# Designing a minibinder against a Spiroplasma DUF402 protein

A tryptophan sits in a loop of this DUF402 domain-containing protein from Spiroplasma, beside a site that also offers isoleucines, tyrosines and charged residues. All structures and binding outcomes here are computed; none comes from an assay.

The target, possibly one domain of the protein: MNSVKPFDKVLVHAYKQNGSLYRSWEKAIVFKEDEEVLILINEDVVITEFNGRKWRTNEPAIWFFFKKEWYNIICMFKEQGINYYCNIASPYIFESKTIKYIDYDLDIKVFNDGSYKILDLKEFNRNRISYSYSRTVIEKVWESVDKLKEKLKKPTKYFLHEFAQDLWEEYKKMKTK

The starting 69-residue minibinder: DDDDDDERILRAFLRFLRDNGSDDPDDLAELASIFLILIFSSMSGADRSRIRIFFKPFFNEDPIRAALR

Predicted starting complex, target first:
Amino acid sequence: MNSVKPFDKVLVHAYKQNGSLYRSWEKAIVFKEDEEVLILINEDVVITEFNGRKWRTNEPAIWFFFKKEWYNIICMFKEQGINYYCNIASPYIFESKTIKYIDYDLDIKVFNDGSYKILDLKEFNRNRISYSYSRTVIEKVWESVDKLKEKLKKPTKYFLHEFAQDLWEEYKKMKTK
Amino acid sequence: DDDDDDERILRAFLRFLRDNGSDDPDDLAELASIFLILIFSSMSGADRSRIRIFFKPFFNEDPIRAALR
């Protein structure tokens, strides 16, 4: 299949269950990949919304795509500190220079102080009916929410600020030559 | 060519199922449906029709058993 190399530029496409393109990211940068995770860098990325609006990201971010989990994690370097957005989503595929996944509506926003909110429950409840989510999908969605809540109680690896900071510093060193 | 693309797509499908699947046939059917939604997003109408026909046997039986034949 198409393999990625460090510093490849890729697209990211989030779809809804009905196959519609919900959001896209252009010029995301591949940084690392192993058997568990694909790591992208978002630095000055163009986002296109479902209504066609385009905007550019203000802060750098690291995006973790897991081979086997039903979530992906955006780690954002905000002025006040690191925030995470954990998107409840299908596992991704990579095809035609594009990372693709189905967005299952729910997000967990993690603030710099470690507190979190589950977002868009009303959207999930509408879409599970409108898109006829299967029992399997619904179970995976809630399983992933539960997994993330447990990980946030005692953060390790991907939720450690130092892990993200070290990755970002490594990226900065490598991109300058 | 189309035959090489079909073989690459099939291998990606099998990896996707293996990495994310379980012994539950309903889980495997759902993963297969998800994979097809995602792969169709990058295809022409003609390619979608060809791929839909190519994958039809997998939806009529257990995707893993069908793929191993």

The binder's second helix lays Ile34, Phe35, Ile37, Leu38 and Ile39 across the target's surface around Trp70, Ile93 and Ile102. Each step makes substitutions in the best design so far and is compared with it.

## D26M/L38F

What does D26M/L38F do? Predicted affinity falls. The binder's Asp26 had a salt bridge with target Arg135, and Leu38 nestled among target Tyr15, Ile93, Lys100, Tyr101 and Ile102. Phenylalanine may fit there poorly, but the variant has no reliable pose to confirm this.

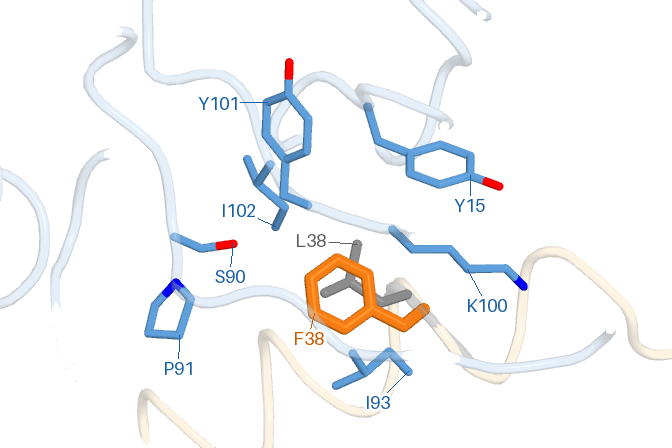
L38F near target Tyr15, Ile93 and Ile102, with the old side chain gray, the new orange and target residues blue. In every panel, a dashed line is a polar contact in that particular model; the text follows the consensus of the predictions, so the two can differ.

## R8P/L31D/F35L

How does R8P/L31D/F35L fare? It comes out far behind in the prediction, and its placement is uncertain. Proline may disrupt the binder's first helix, aspartate puts a charge near target Trp70, and leucine replaces the ring resting on target Ile93.

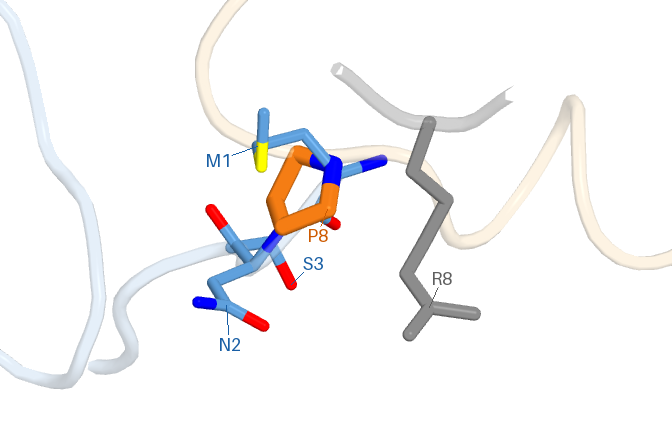
R8P, overlaid on the earlier pose, near target Met1 and Asn2.

## D26P/L31D/I34T

And D26P/L31D/I34T? The calculation strongly disfavors it, giving no dependable pose. Binder Ile34 lay against target Trp70, Ser90 and Ile102, and smaller, polar threonine probably covers them less well. The proline or aspartate could also be responsible.

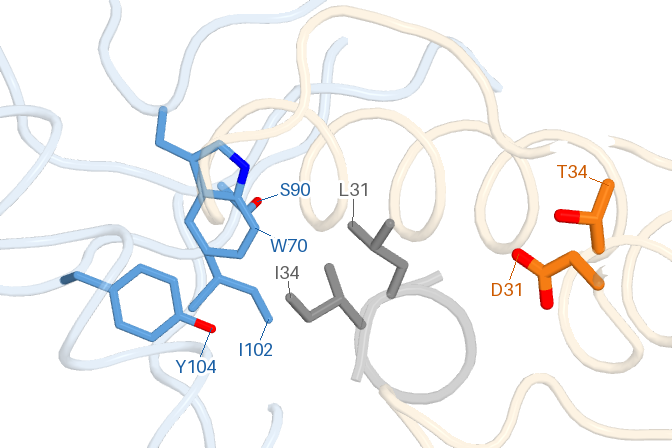
I34T/L31D, overlaid on the earlier pose, near target Trp70 and Ile102.

## I34F/I39K

What follows from I34F/I39K? Predicted affinity falls sharply, and the docking becomes uncertain. Phenylalanine may crowd the space binder Ile34 filled. Lysine could in principle pair with target Glu95, but replaces a hydrophobic side chain that also touched target Ile93.

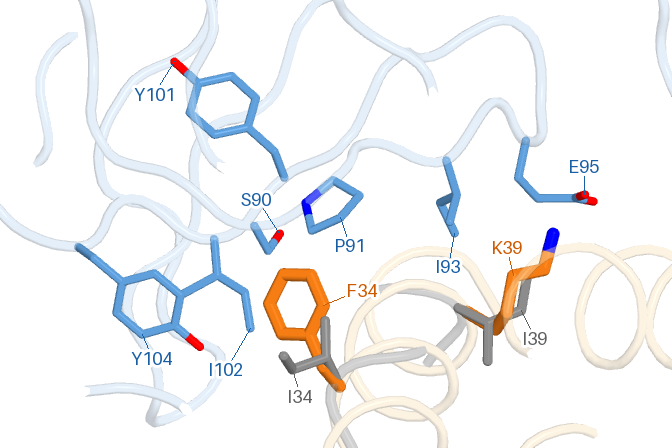
I34F/I39K, overlaid on the earlier pose, near target Ile93, Glu95 and Ile102.

## N20E/D24H

Does N20E/D24H help? It is a poorer predicted binder, with no trustworthy pose. Binder Asn20 rested on target Pro91, while Asp24, in a loop, made no lasting contact. Charge beside the proline may be unwelcome, though the contacts do not settle this.

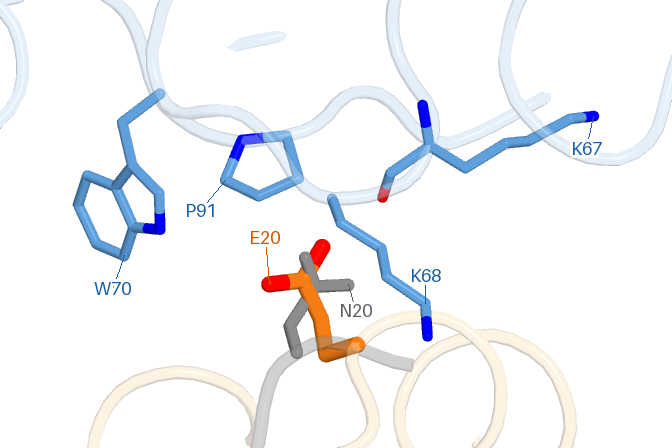
N20E near target Lys67, Lys68, Trp70 and Pro91.

## L31R/F35L/I39M

Where does L31R/F35L/I39M land? Behind in the prediction, without a settled orientation. Binder Phe35 and Ile39 both leaned on target Ile93. Their replacements remain hydrophobic, so altered shape may matter, as may the new charge near target Trp70.

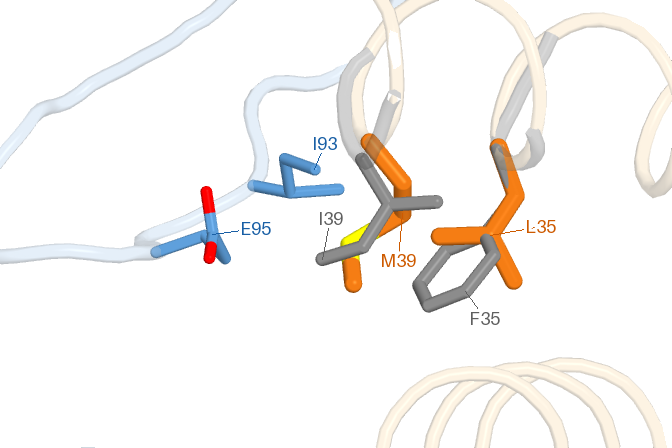
I39M/F35L near target Ile93 and Glu95.

## F35H/L38R

What about F35H/L38R? It is heavily disfavored by the calculation and cannot be placed reliably. Two hydrophobic binder residues that met target Ile93 become polar, and the arginine would probably have to bury its charge near target Lys100.

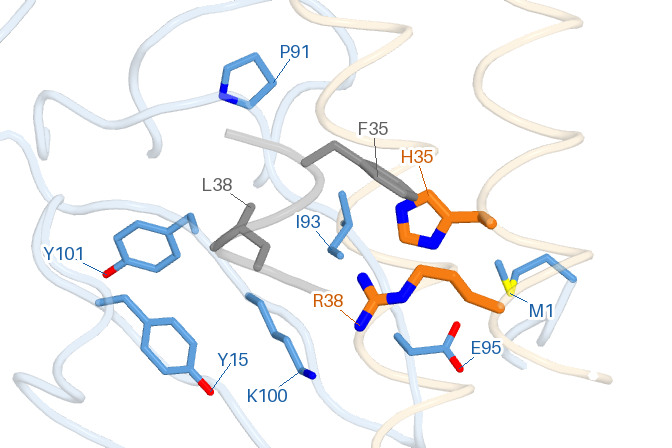
L38R/F35H, overlaid on the earlier pose, near target Tyr15, Ile93 and Lys100.

## F16Y/F35R/I37V

How does F16Y/F35R/I37V compare? It is a much poorer predicted binder, of uncertain pose. Tyrosine adds a hydroxyl where binder Phe16 met target Pro91 and Ile93, arginine brings charge to the same patch, and valine shortens the reach toward target Ile102. Any could contribute.

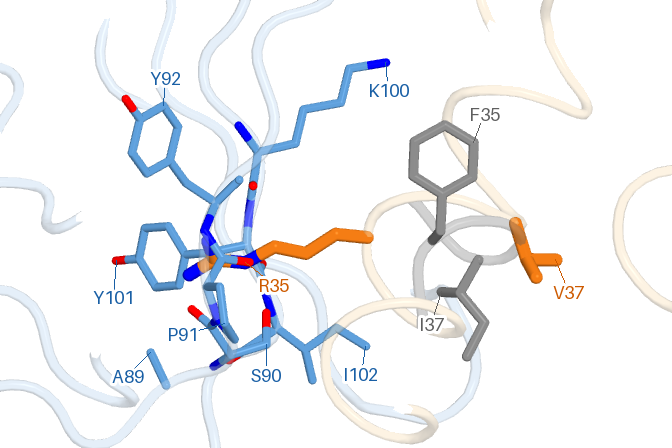
F35R/I37V, overlaid on the earlier pose, near target Pro91 and Ile102.

## L38E/S41W

What happens with L38E/S41W? Predicted affinity falls steeply, with no clear binding arrangement. Glutamate puts charge into binder Leu38's largely hydrophobic seat. Tryptophan is probably too bulky where binder Ser41 hydrogen-bonded to target Tyr15 and Lys100.

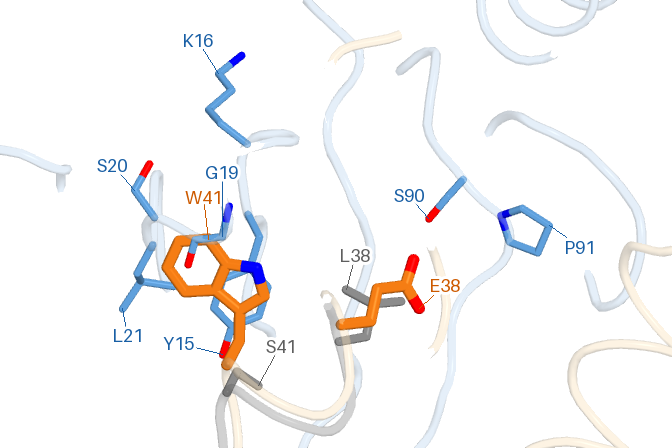
L38E/S41W, overlaid on the earlier pose, near target Tyr15 and Gly19.

## R8A/D24N/D26S

Does R8A/D24N/D26S change anything? The prediction is about level, so the starting design stays. Binder Ala8 and Asn24 make no lasting contacts, and Ser26 only grazes target Thr136. The lost salt bridge to target Arg135 therefore seems dispensable.

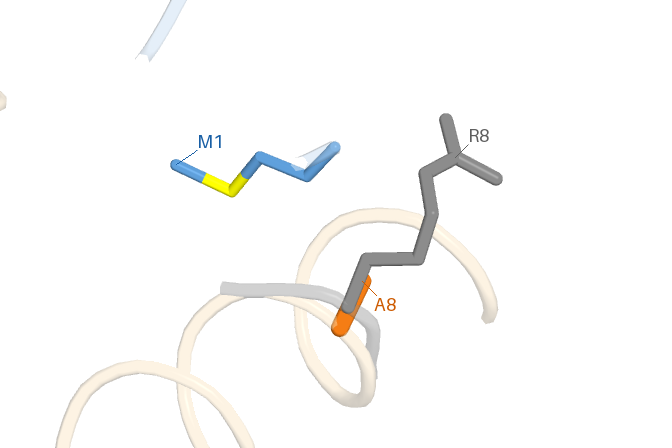
R8A near target Met1.

## N20Q/F35V/S41L

What comes of N20Q/F35V/S41L? It finishes far behind in the prediction, lacking a credible pose. Leucine cannot make binder Ser41's side-chain hydrogen bonds, valine offers target Ile93 less surface than phenylalanine, and glutamine lengthens the residue beside target Pro91. Their effects cannot be separated.

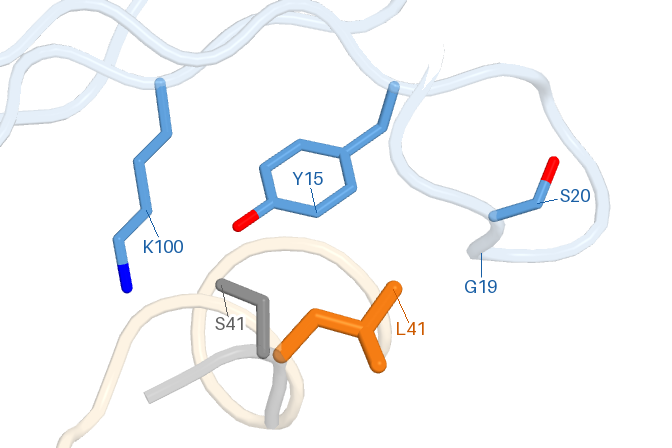
S41L, overlaid on the earlier pose, near target Tyr15, Gly19 and Lys100.

## D19E/D27V/I39V

How does D19E/D27V/I39V fare? Predicted affinity rises sharply, and this becomes the best design so far. Binder Asp19 only brushed target Lys68; the longer Glu19 forms a salt bridge with target Lys67, although it also nears the like-charged target Glu33. Binder Val27 gives up a hydrogen bond to target Thr136 and packs against target Lys140, whose long hydrocarbon stem suits it. Binder Val39 leaves target Glu95 and just skims Ile93.

Elsewhere, binder Leu31 gains contact with target Pro91 as Asn20 largely loses it, and binder Ser41 settles against target Gly19. The gain may reflect better seating overall; no single substitution can be credited.

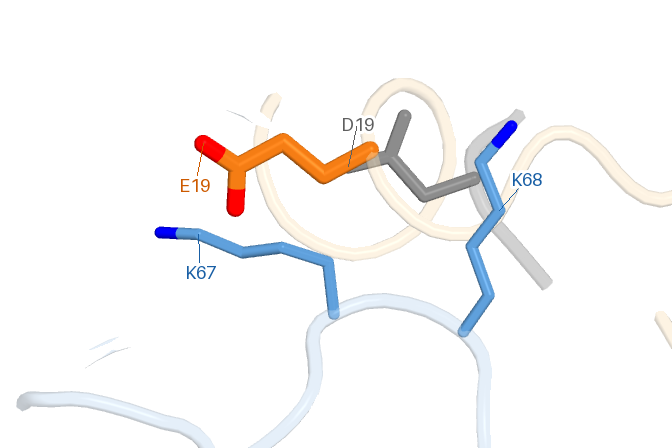
D19E near target Lys67 and Lys68.

## N20D/S41Y

What does N20D/S41Y do to this design? The calculation strongly disfavors it and finds no firm pose. Binder Asn20 was only lightly engaged, whereas Ser41 lay against target Tyr15 and hydrogen-bonded to the backbone of target Gly19. A bulky ring plausibly lacks room there.

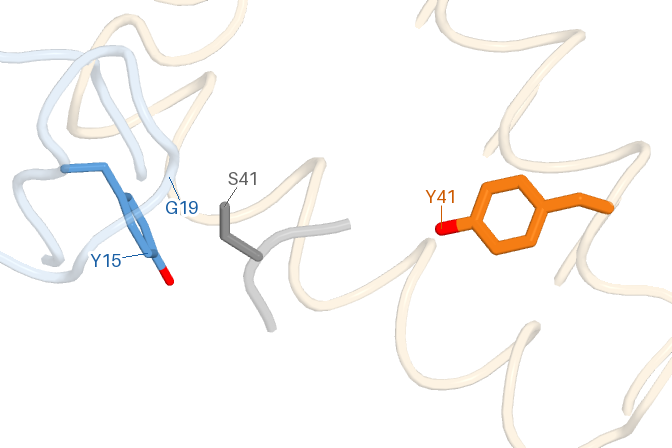
S41Y, overlaid on the earlier pose, near target Tyr15 and Gly19.

## M43R/R48Q

And M43R/R48Q? It comes out ahead in the prediction and is carried forward. Binder Met43, in a loop, had no lasting contact; Arg43 forms a salt bridge with target Glu95. Position 48 stays off the target before and after. Binder Arg15 loses both a salt bridge with target Glu33 and an unfavorable approach to target Lys67. The new charge pair is a likely, though unisolated, cause.

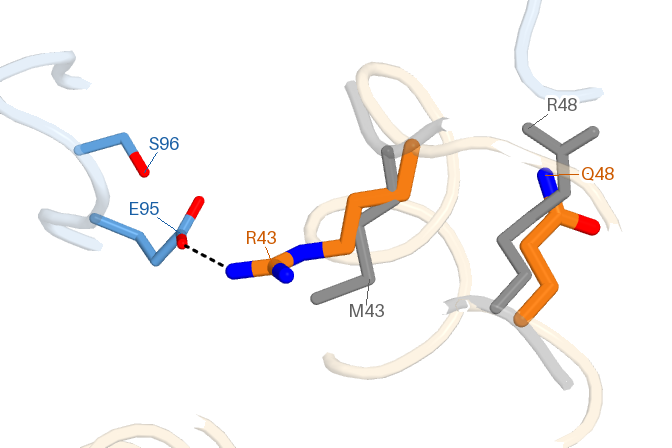
M43R/R48Q near target Glu95 and Ser96.

## F16W/E30L/V39W

What results from F16W/E30L/V39W? It is a far poorer predicted binder. Binder Trp16 hydrogen-bonds to the backbone of target Tyr92, Trp39 reaches target Ile93 and Glu95, and Leu30 touches target Trp70. However, binder Glu30's hydrogen bond to target Ser134 disappears, as do the salt bridge from binder Glu19 and Leu31's contact with Trp70. The added bulk may displace more useful interactions.

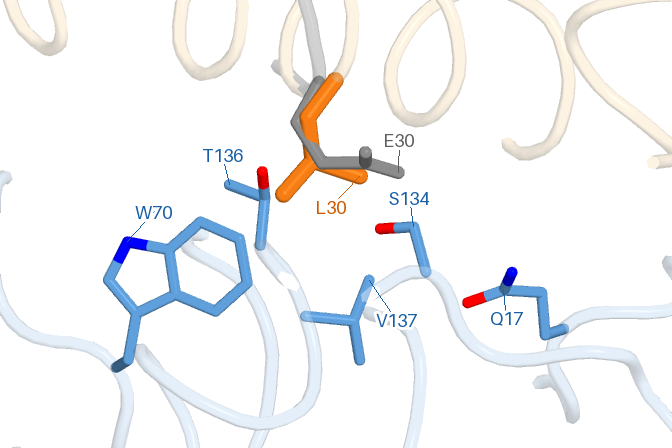
E30L near target Trp70, Ser134, Thr136 and Val137.

## N20F/D26E

Does N20F/D26E help? Predicted affinity falls. Binder Phe20 presses against target Lys68, Trp70 and Pro91, which asparagine only grazed, but binder Leu31 loses Trp70. Position 26 still just brushes target Thr136. The ring may simply compete with Leu31 for the same surface.

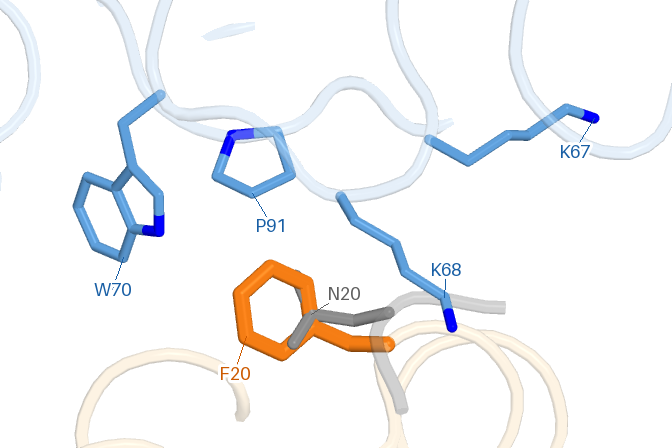
N20F near target Lys68, Trp70 and Pro91.

## F35S/L38E/R43Y

Where does F35S/L38E/R43Y land? Far behind in the prediction, with its pose unresolved. Polar residues replace binder Phe35 and Leu38 over target Ile93, and tyrosine cannot keep the salt bridge to target Glu95. Each loss is a plausible contributor.

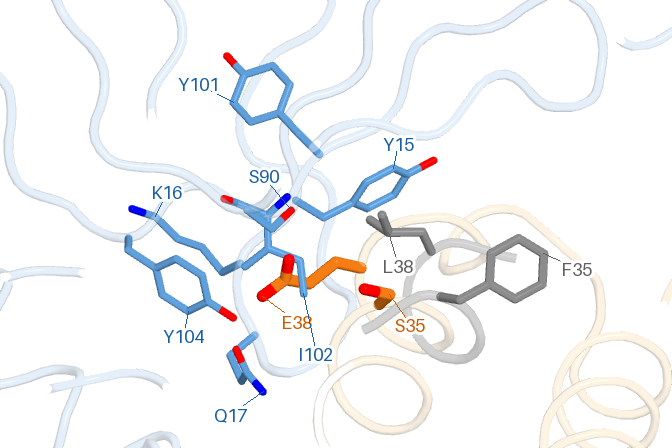
L38E/F35S, overlaid on the earlier pose, near target Tyr15, Tyr101 and Ile102.

## R8M/E30L/I37V

How does R8M/E30L/I37V compare? It is disfavored by the calculation. Binder position 8 loses a backbone hydrogen bond with target Asn2, and Leu30 again trades the bond to target Ser134 for contact with Trp70. Binder Val37 still meets target Ile102. Binder Asn20 gains contacts with target Lys67 and Pro91, but binder Arg15 again nears the like-charged Lys67. Lost hydrogen bonds may explain the decline.

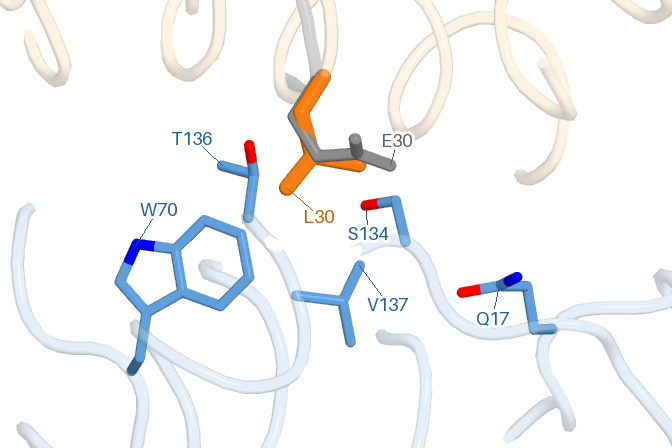
E30L near target Trp70, Ser134, Thr136 and Val137.

## What this target wants from a binder

The best design overall carries D19E/D27V/I39V/M43R/R48Q. It is a far better predicted binder than the start, with a confidently modelled interface.

Its sequence: DDDDDDERILRAFLRFLRENGSDDPDVLAELASIFLILVFSSRSGADQSRIRIFFKPFFNEDPIRAALR

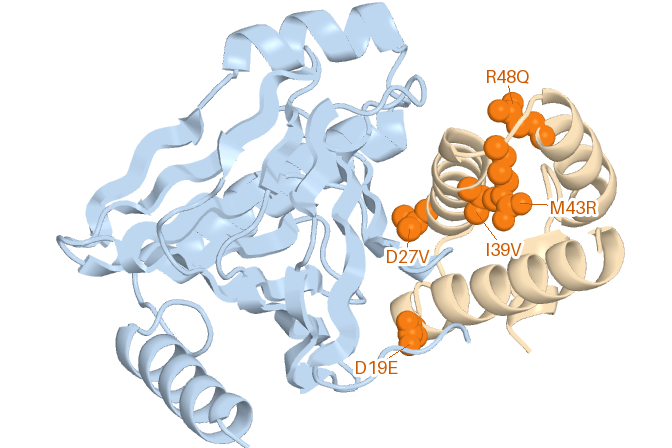
The final complex, with the target pale blue, the binder pale orange and side chains that differ from the start as orange spheres.

The predictions favor a hydrophobic center, with binder Phe16, Leu31, Ile34, Phe35, Ile37 and Leu38 covering target Trp70, Pro91, Ile93 and Ile102. Leu38 also hydrogen-bonds through the backbone to target Lys100. Valine is accepted at binder positions 27 and 39.

Around that center, they favor well-matched polar partners: binder Glu19 for target Lys67, Arg43 for target Glu95, Glu30 for target Ser134, Ser42 for target Lys100, and a small Ser41 against target Tyr15 and Gly19.

They disfavor variants with charged or polar residues in the center, bulk at binder position 41, helix prolines, or large rings that add contacts while others are lost. Because substitutions always came in groups, these preferences for individual positions remain inferences.